The starting design was a nanobody aimed at a DUF2383 domain-containing protein from Halomonas ilicicola.

Target sequence: MDNPVKDKNYDMISSLYHLAQGSEMSKQYARDAEKEGDNDAVQLFNELQRNYSEFGDKIARLLKERL

Starting nanobody: QVQLVESGGGSVQAGGSLRLSCAASGNVDSVVIYGWFRQAPGKEREGVAALFPKIDVTYYADSVKGRFTVSLDNAKNTVYLQMNSLKPEDTALYYCAASLEFPPSSLLRTDSYSYWGQGTQVTVSA

The two are predicted to dock like this:
């Protein structure tokens, strides 16, 4: 059984970073879809951006008490 | 490419304080994480603190938590390490480091960082 020392909170910090990145990318993808007139895609990427932000906020609140 | 220059090292008595600075230049907008490391004589370089500029998260080694604070001045692109309640065991050469990629497995391992400063000496006397 391998028991390496892991950074406390690595998984949550990593998840927070990637959710924040996904939110920013989704904002850009919604803008790209708008330029193409693809309203269904605009709606999808706006929804995706909101979900990334929502989960990011949840992790940030948990990290506040652990950091 | 990122360049890092540390300053602010010196000698202080136990219980004292120092603030280290790390001036960053070059492709600083792409930095994912800054780190502070230290190396005492005869020991391996060890991680002290890390800061993620984009998500405003800081992380500390247990040995310095509550005593050291890392911060960033975005206007000056300068990372600070405020060191309070210094102990003789904090004596070391302190390095600033940066990475443009999210660390793959550890926030305080040297191999997670691509750019390094020259170091600034901190000496804490009993």
């Amino acid at each position: 059984m391998d028991n390496p020392v892991k950074d406390k909170n690595y998984d949550m910090i990593s998840s927070l970073y990637h959710l924040a990145q996904g939110s920013e990318m989704s904002k850009q993808y919604a803008r790209d879809a708008e330029k193409e007139g693809d309203n269904d895609a605009v709606q999808l990427f706006n929804e995706l951006q909101r979900n990334y932000s929502e989960f990011g906020d949840k992790i940030a609140r948990l990290l506040k008490e652990r950091l | 490419q990122v360049q890092l220059v540390e300053s602010g090292g010196g000698s202080v008595q136990a219980g004292g304080s120092l603030r280290l600075s790390c001036a960053a230049s070059g492709n600083v907008d792409s930095v994912v994480i800054y780190g502070w490391f230290r190396q005492a004589p005869g020991k391996e370089r060890e991680g002290v603190a890390a800061l993620f500029p984009k998500i405003d998260v800081t992380y500390y080694a247990d040995s310095v938590k509550g005593r050291f604070t890392v911060s960033l001045d975005n206007a000056k692109n300068t990372v600070y390490l405020q060191m309070n309640s210094l102990k003789p065991e904090d004596t070391a050469l302190y390095y600033c480091a940066a990475s443009l990629e999210f660390p793959p497995s550890s926030l305080l391992r040297t191999d997670s960082y691509s750019y390094w400063g020259q170091g600034t000496q901190v000496t804490v006397s009993a």

Residues are numbered sequentially along each chain, not by an antibody numbering scheme. All structures and binding outcomes described here were computed, and none was measured in the lab.

The nanobody sat against a helix of the target and the loop leading into it. Its CDR3 laid F102 along the helix, against target residues Y10, I13, S14, Y17 and H18. The backbone of binder residues P103 to S105 hydrogen-bonded to the target's Y10, while S106 and L107 held the loop at the target's D7. From CDR2, F52 and V57 met the target's I13, I55 met L16 and Y17, and Y59 reached D7 and K8. CDR1 contributed V32, resting on the target's Y17.

Each mutant was built from the best design up to that point, called the parent sequence, and compared with it.

## Mutant 1: T58F

T58, in the binder's CDR2, only grazed the target's L67. T58F replaced this small polar side chain with an aromatic ring.

Predicted binding was essentially unchanged, and the parent sequence stayed. The phenylalanine made no more than the same glancing contact with L67. A larger hydrophobic group helps when it has something to bury itself against, and this position apparently offered little.

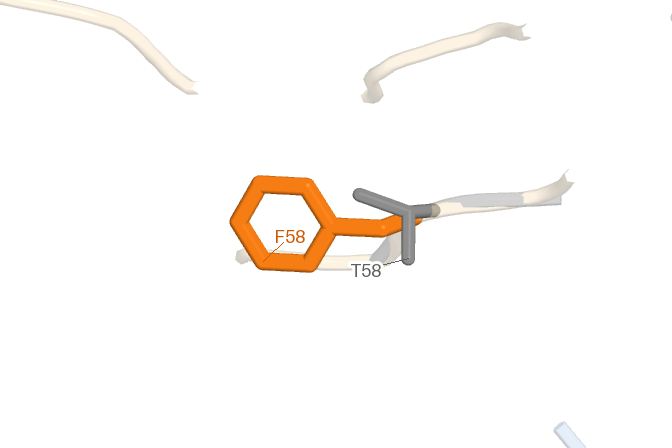
T58F, with no target residue near enough to draw; the close-ups show the old side chain in gray, the new one in orange and any target residues in blue. Each close-up shows one of several predicted models, with close polar atoms joined by dashes; the text counts only contacts that most of the models share.

## Mutant 2: F102Y

F102, in CDR3, lay across the target's Y10, I13, S14, Y17 and H18. F102Y kept the ring and added a hydroxyl at its tip.

This mutant was predicted to bind more weakly and was dropped. It could not be placed reliably on the target, so there were no new contacts to interpret. One possibility is that the ring's close-fitting site did not easily accommodate an extra polar group.

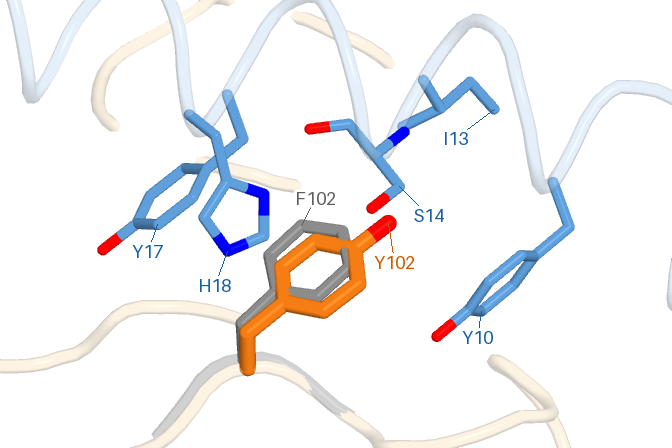
F102Y beside the target's Y10, I13, S14, Y17 and H18.

## Mutant 3: I55M

The binder's I55 rested against L16 and Y17 on the target helix. I55M exchanged this branched CDR2 side chain for a longer, more flexible one that is also hydrophobic.

Predicted binding was weaker, so isoleucine stayed. Methionine still reached L16 and Y17, and the binder's L107 even picked up a contact with the target's I13. The contacts therefore did not explain the loss, although a flexible side chain generally pays more to be held still.

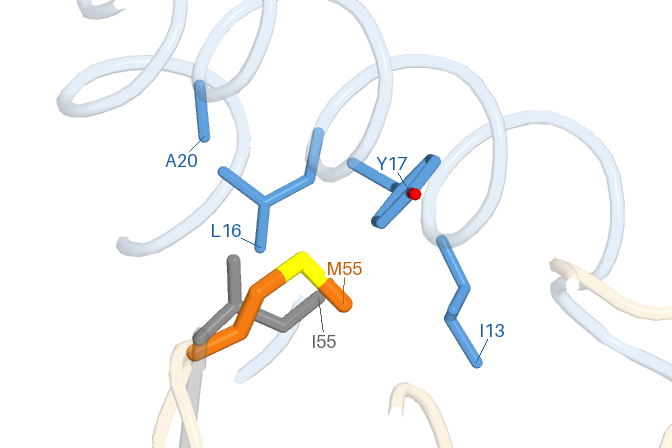
I55M with target residues I13, L16, Y17 and A20.

## Mutant 4: L107Q

L107, in CDR3, hydrogen-bonded to the target's D7 through its backbone and leaned against D7 and Y10. L107Q put a polar amide in place of its hydrocarbon tip.

The change was predicted to be harmful and was not kept. The mutant's position on the target was uncertain. Glutamine has the same backbone groups as leucine, so the likelier cause was the loss of a nonpolar surface next to the Y10 ring.

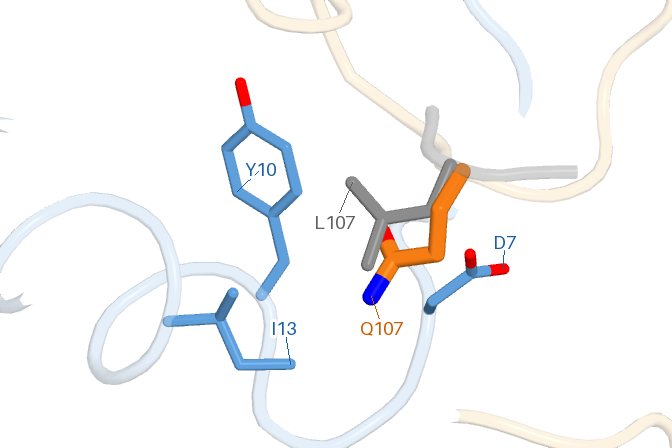
L107Q near the target's D7, Y10 and I13.

## Mutant 5: L108P

Next along CDR3, L108 made only faint contact with the target's D7. L108P introduced proline, whose side chain closes into a ring with the backbone.

The result was a large predicted loss, with no dependable binding position, and the change was discarded. Proline restricts backbone angles and cannot donate a backbone hydrogen bond, so it may have distorted the stretch of CDR3 that held D7 and Y10. A residue can scarcely touch the target and still matter to the shape of its loop.

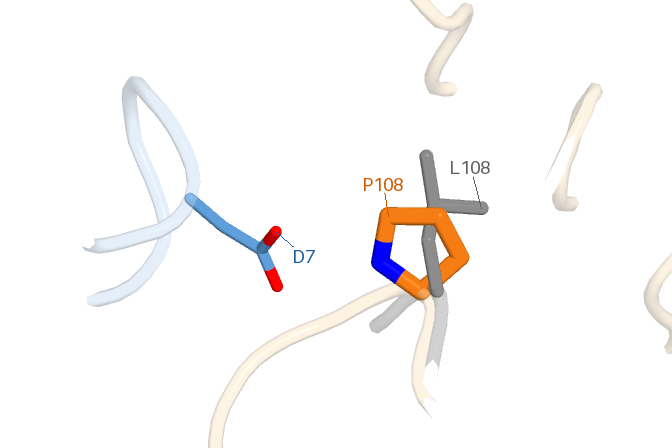
L108P laid onto the parent sequence's pose, next to the target's D7.

## Mutant 6: L107F

The binder's L107 still sat against the target's D7 and Y10, with its backbone bonded to D7. L107F gave it a larger, flat hydrophobic side chain.

This mutant was predicted to bind more tightly and became the parent sequence. F107 kept the leucine's contacts and extended to the target's I13, while the binder's S105 gained a backbone-to-backbone hydrogen bond with D7. The ring probably filled the space beside Y10 and I13 more completely. Together with the glutamine result, this suggested a site that rewards nonpolar bulk.

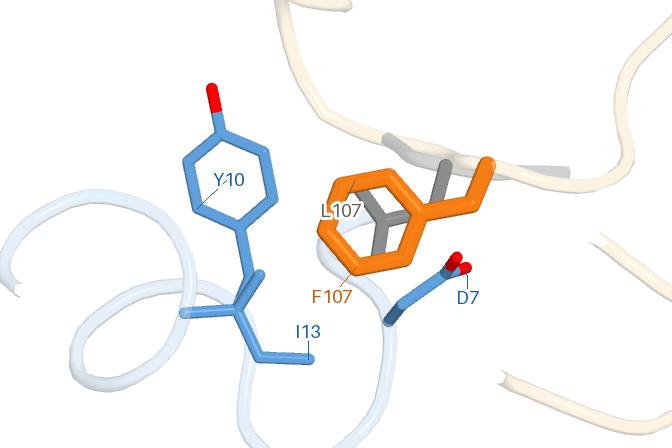
L107F with the target's D7, Y10 and I13.

## Mutant 7: K54L

K54, in CDR2, had no lasting contact with the target. K54L replaced the long, charged lysine with a compact hydrophobic residue.

Predicted binding was stronger, and the change was carried forward alongside L107F. L54 settled against the target's Y17, A20 and Q21, extending the interface along the helix. Lysine tends to keep its charged end in water, whereas leucine could cover the tyrosine ring and the small alanine. That newly buried surface was the likely source of the gain.

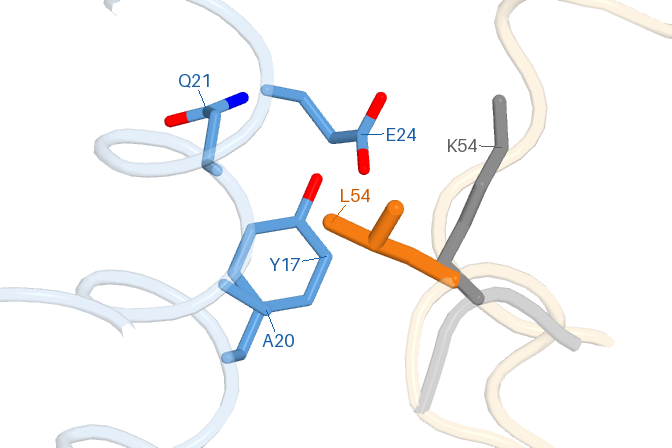
K54L facing target residues Y17, A20, Q21 and E24.

## Mutant 8: F102S and S106T

This mutant carried two CDR3 changes. F102S removed the ring that spanned the target helix from Y10 to H18, and S106T added a methyl group to the serine that hydrogen-bonded to the target's D7.

Predicted binding was far weaker, and neither change was kept. No trustworthy arrangement of the complex emerged. Losing so much hydrophobic contact at position 102 was the obvious suspect, but neither change was tested alone, so the threonine may have contributed.

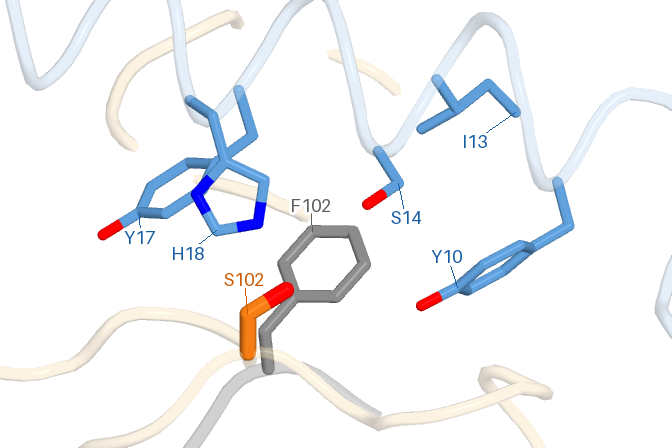
F102S with the target's Y10, I13, S14, Y17 and H18.

## Mutant 9: F52W and Y59W

In CDR2, F52 touched the target's I13, while Y59 lay against D7 and hydrogen-bonded to the backbone of K8. F52W and Y59W enlarged both to tryptophan.

The pair was predicted to bind more weakly, and the parent sequence stood. W52 still met I13. W59 touched D7, K8 and I13 but lacked the hydrogen bond, and the binder's V57 lost its hold on I13. The bigger rings may have crowded the side chains around I13, though the effect could not be assigned to either one.

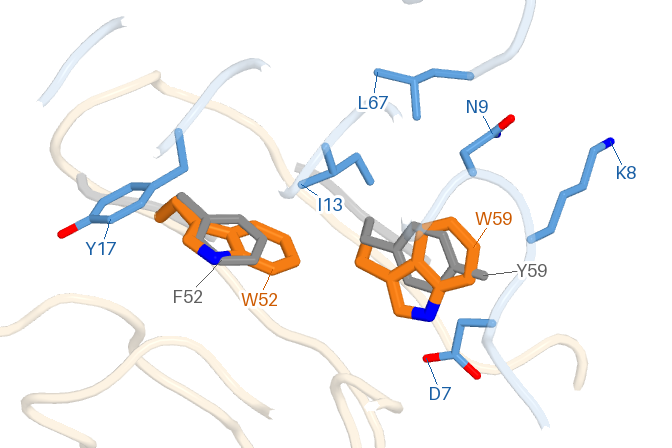
F52W and Y59W among target residues D7, K8, N9, I13, Y17 and L67.

## Mutant 10: P104L and S105F

The binder's P104 used its backbone to hydrogen-bond to the target's Y10, and S105 touched K6 and paired its backbone with that of D7. P104L and S105F put larger hydrophobic side chains at both CDR3 positions.

Together they gave a predicted loss and were set aside. Both hydrogen bonds survived, and F105 reached the target's P4 as well as K6, so the contacts offered no clear cause. Removing the proline may have loosened the loop, but the pair did not isolate that effect.

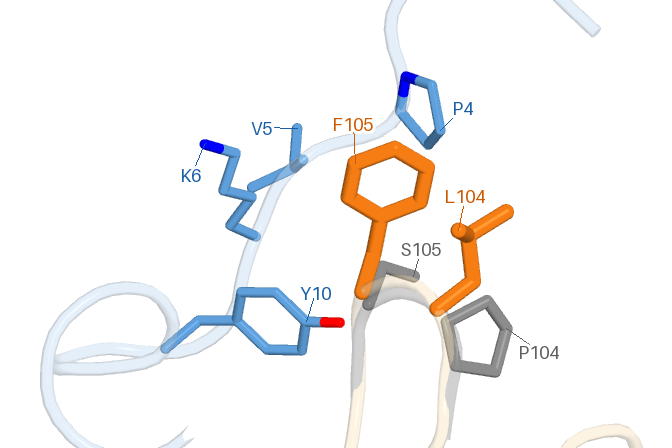
P104L and S105F near the target's P4, V5, K6 and Y10.

## Mutant 11: F102E

F102E placed a negatively charged glutamate where the binder's phenylalanine covered the target's Y10, I13, S14, Y17 and H18.

Predicted binding was weaker, and phenylalanine was retained. E102 formed hydrogen bonds to S14 and H18 and stayed against Y17 and H18, but it no longer touched Y10 or I13. Elsewhere, the binder's F52 gained contact with Y17, and F107 stopped resting against D7. The new hydrogen bonds apparently could not repay the lost hydrophobic contact and the cost of drawing a charge out of water.

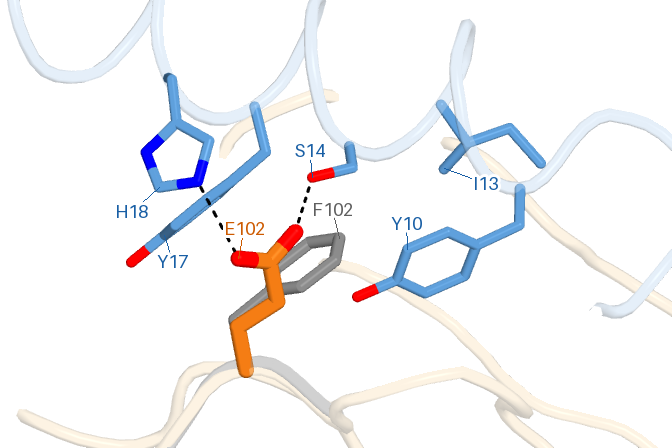
F102E with the target's Y10, I13, S14, Y17 and H18.

## Mutant 12: F102Y

F102Y returned, this time in a parent sequence containing K54L and L107F. The binder's F102 had the same helix contacts as before, from the target's Y10 to H18.

The change was again predicted to be harmful and was left out. This time the contacts could be read: Y102 kept Y10, S14, Y17 and H18 and hydrogen-bonded to the backbone of S14, but lost I13. The binder's F52 also gained contact with Y17. Tyrosine and glutamate had thus each gained polar contacts while giving up I13, which suggested that this site preferred a wholly nonpolar ring.

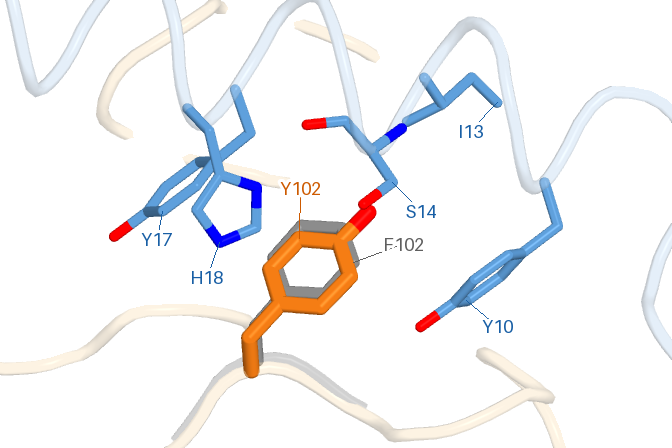
F102Y in the updated parent sequence, with target residues Y10, I13, S14, Y17 and H18.

## Mutant 13: L54I

The binder's L54 covered the target's Y17, A20 and Q21. L54I kept the same atoms but moved the side chain's branch closer to the backbone.

The isoleucine mutant was predicted to bind more weakly, so leucine remained. I54 only brushed Y17 and Q21 and lost A20. Hydrophobicity alone seemed insufficient here, and leucine's forked tip probably reached the helix in a way that isoleucine's shape did not.

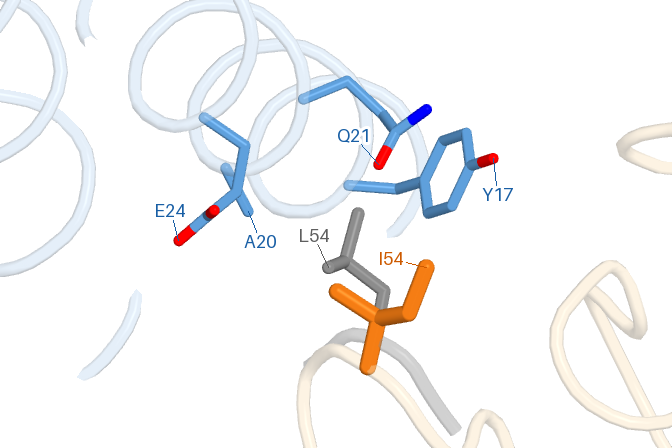
L54I opposite the target's Y17, A20, Q21 and E24.

## Mutant 14: V57L and S106F

V57, in CDR2, touched the target's I13, and S106, in CDR3, hydrogen-bonded to D7. V57L lengthened the first by a carbon, and S106F traded the second's hydroxyl for an aromatic ring.

The combination brought a predicted gain and became the parent sequence. L57 kept I13 and also reached the target's L67, while F106 lay along V5, K6 and D7. The serine's hydrogen bond was gone, as was the one from the binder's Y59 to the backbone of K8. Broader packing probably outweighed those bonds, although either change, or both, could have supplied the benefit.

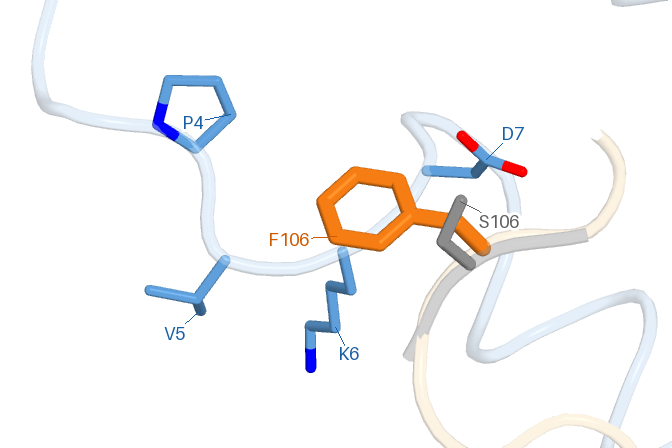
S106F beside the target's P4, V5, K6 and D7.

## Mutant 15: F52E

The binder's F52 was one of several side chains gathered around the target's I13. F52E replaced its ring with a charged carboxylate.

This mutant was predicted to bind much more weakly and was rejected. Its placement on the target was too uncertain to interpret. A charge probably fitted poorly in this hydrophobic cluster, and the ring may also have supported neighboring binder residues.

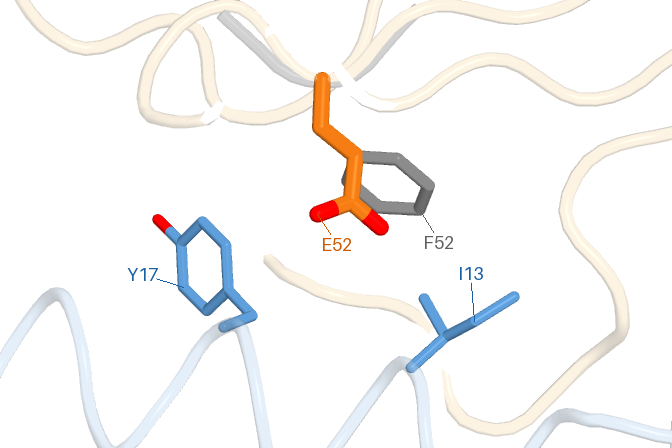
F52E laid onto the parent sequence's pose, with the target's I13 and Y17.

## Mutant 16: D29S

D29, in CDR1, made no consistent contact with the target. D29S removed its negative charge and left a small polar side chain.

The change was predicted to be harmless but offered no advantage, so the parent sequence was kept. S29 likewise formed no stable contact, as would be expected for a position outside the interface.

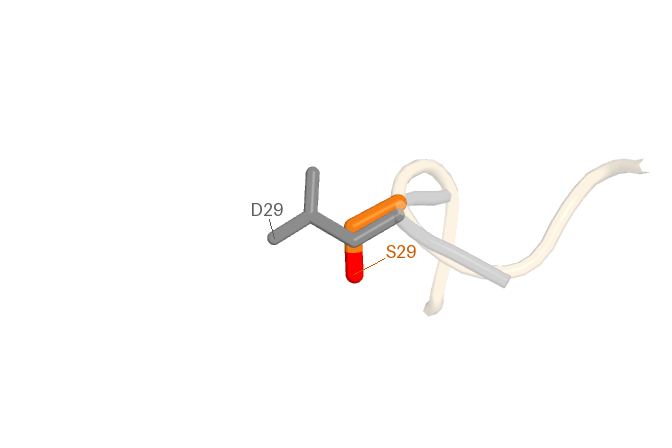
D29S, with no target residue close enough to be drawn.

## Mutant 17: D29S and S105G

Here D29S, away from the interface, was paired with S105G in CDR3. The binder's S105 hydrogen-bonded to the backbone of the target's V5, touched K6 and made a backbone-to-backbone bond with D7.

Predicted binding stayed about the same, and neither change was adopted. G105 gave up the V5 and K6 contacts but kept the bond to D7. Its backbone also bonded to the target's Y10, while the binder's P104 lost its own bond there. Since D29S alone had been neutral, position 105 seemed to contribute mainly through its backbone.

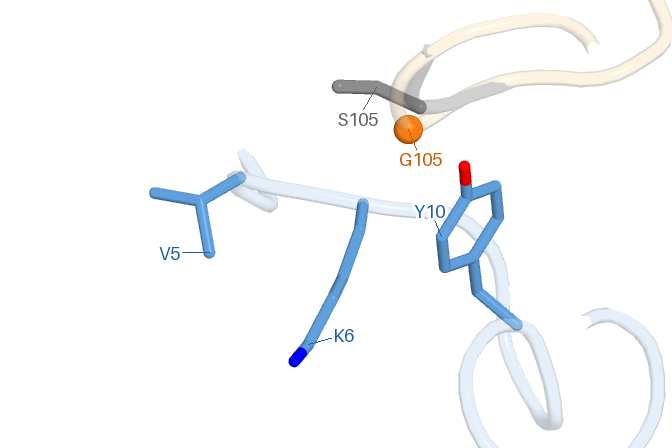
S105G near the target's V5, K6 and Y10.

## What this target wants from a binder

The best design was mutant 14, carrying K54L, V57L, S106F and L107F. Its predicted binding was far stronger than that of the starting nanobody, and its interface was modelled with confidence.

Final sequence: QVQLVESGGGSVQAGGSLRLSCAASGNVDSVVIYGWFRQAPGKEREGVAALFPLIDLTYYADSVKGRFTVSLDNAKNTVYLQMNSLKPEDTALYYCAASLEFPPSFFLRTDSYSYWGQGTQVTVSA

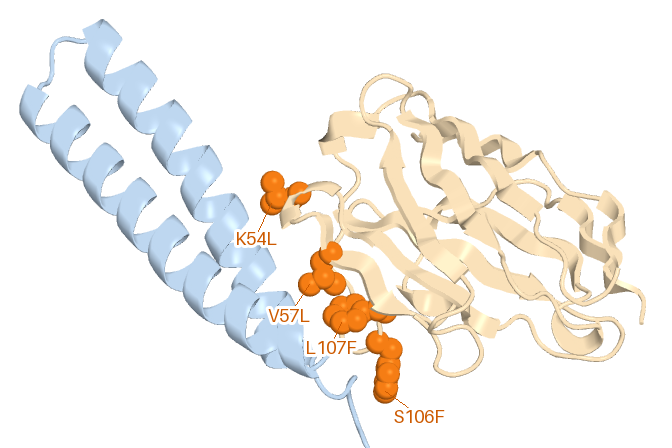
The final complex, with the target in pale blue, the binder in pale orange and the side chains that differ from the start as orange spheres.

The predictions favored hydrophobic coverage of the target helix, especially around Y10, I13 and Y17. Phenylalanine was preferred at binder positions 102 and 107, and F52, L57 and Y59 completed the cluster around the target's I13. Farther along, the binder's V32, L54 and I55 covered Y17 and its neighbors. Shape mattered there, with leucine favored over isoleucine at 54 and isoleucine over methionine at 55.

At the target's loop, the predictions favored a CDR3 that kept its backbone hydrogen bonds to D7 and nearby Y10, with F106 lying along V5 to D7. The support for F106 and L57 applied only to the pair. Binder positions 29 and 58 were indifferent to the changes tried, and 105 appeared to tolerate glycine.

The predictions argued against polar or charged replacements at binder positions 52, 102 and 107, even where they made new hydrogen bonds, and against proline at 108. They also disfavored the paired tryptophans at 52 and 59 and the bulky pair at 104 and 105. Extra size was predicted to help where it reached uncovered target surface while leaving the existing hydrophobic contacts and, probably, the shape of CDR3 intact.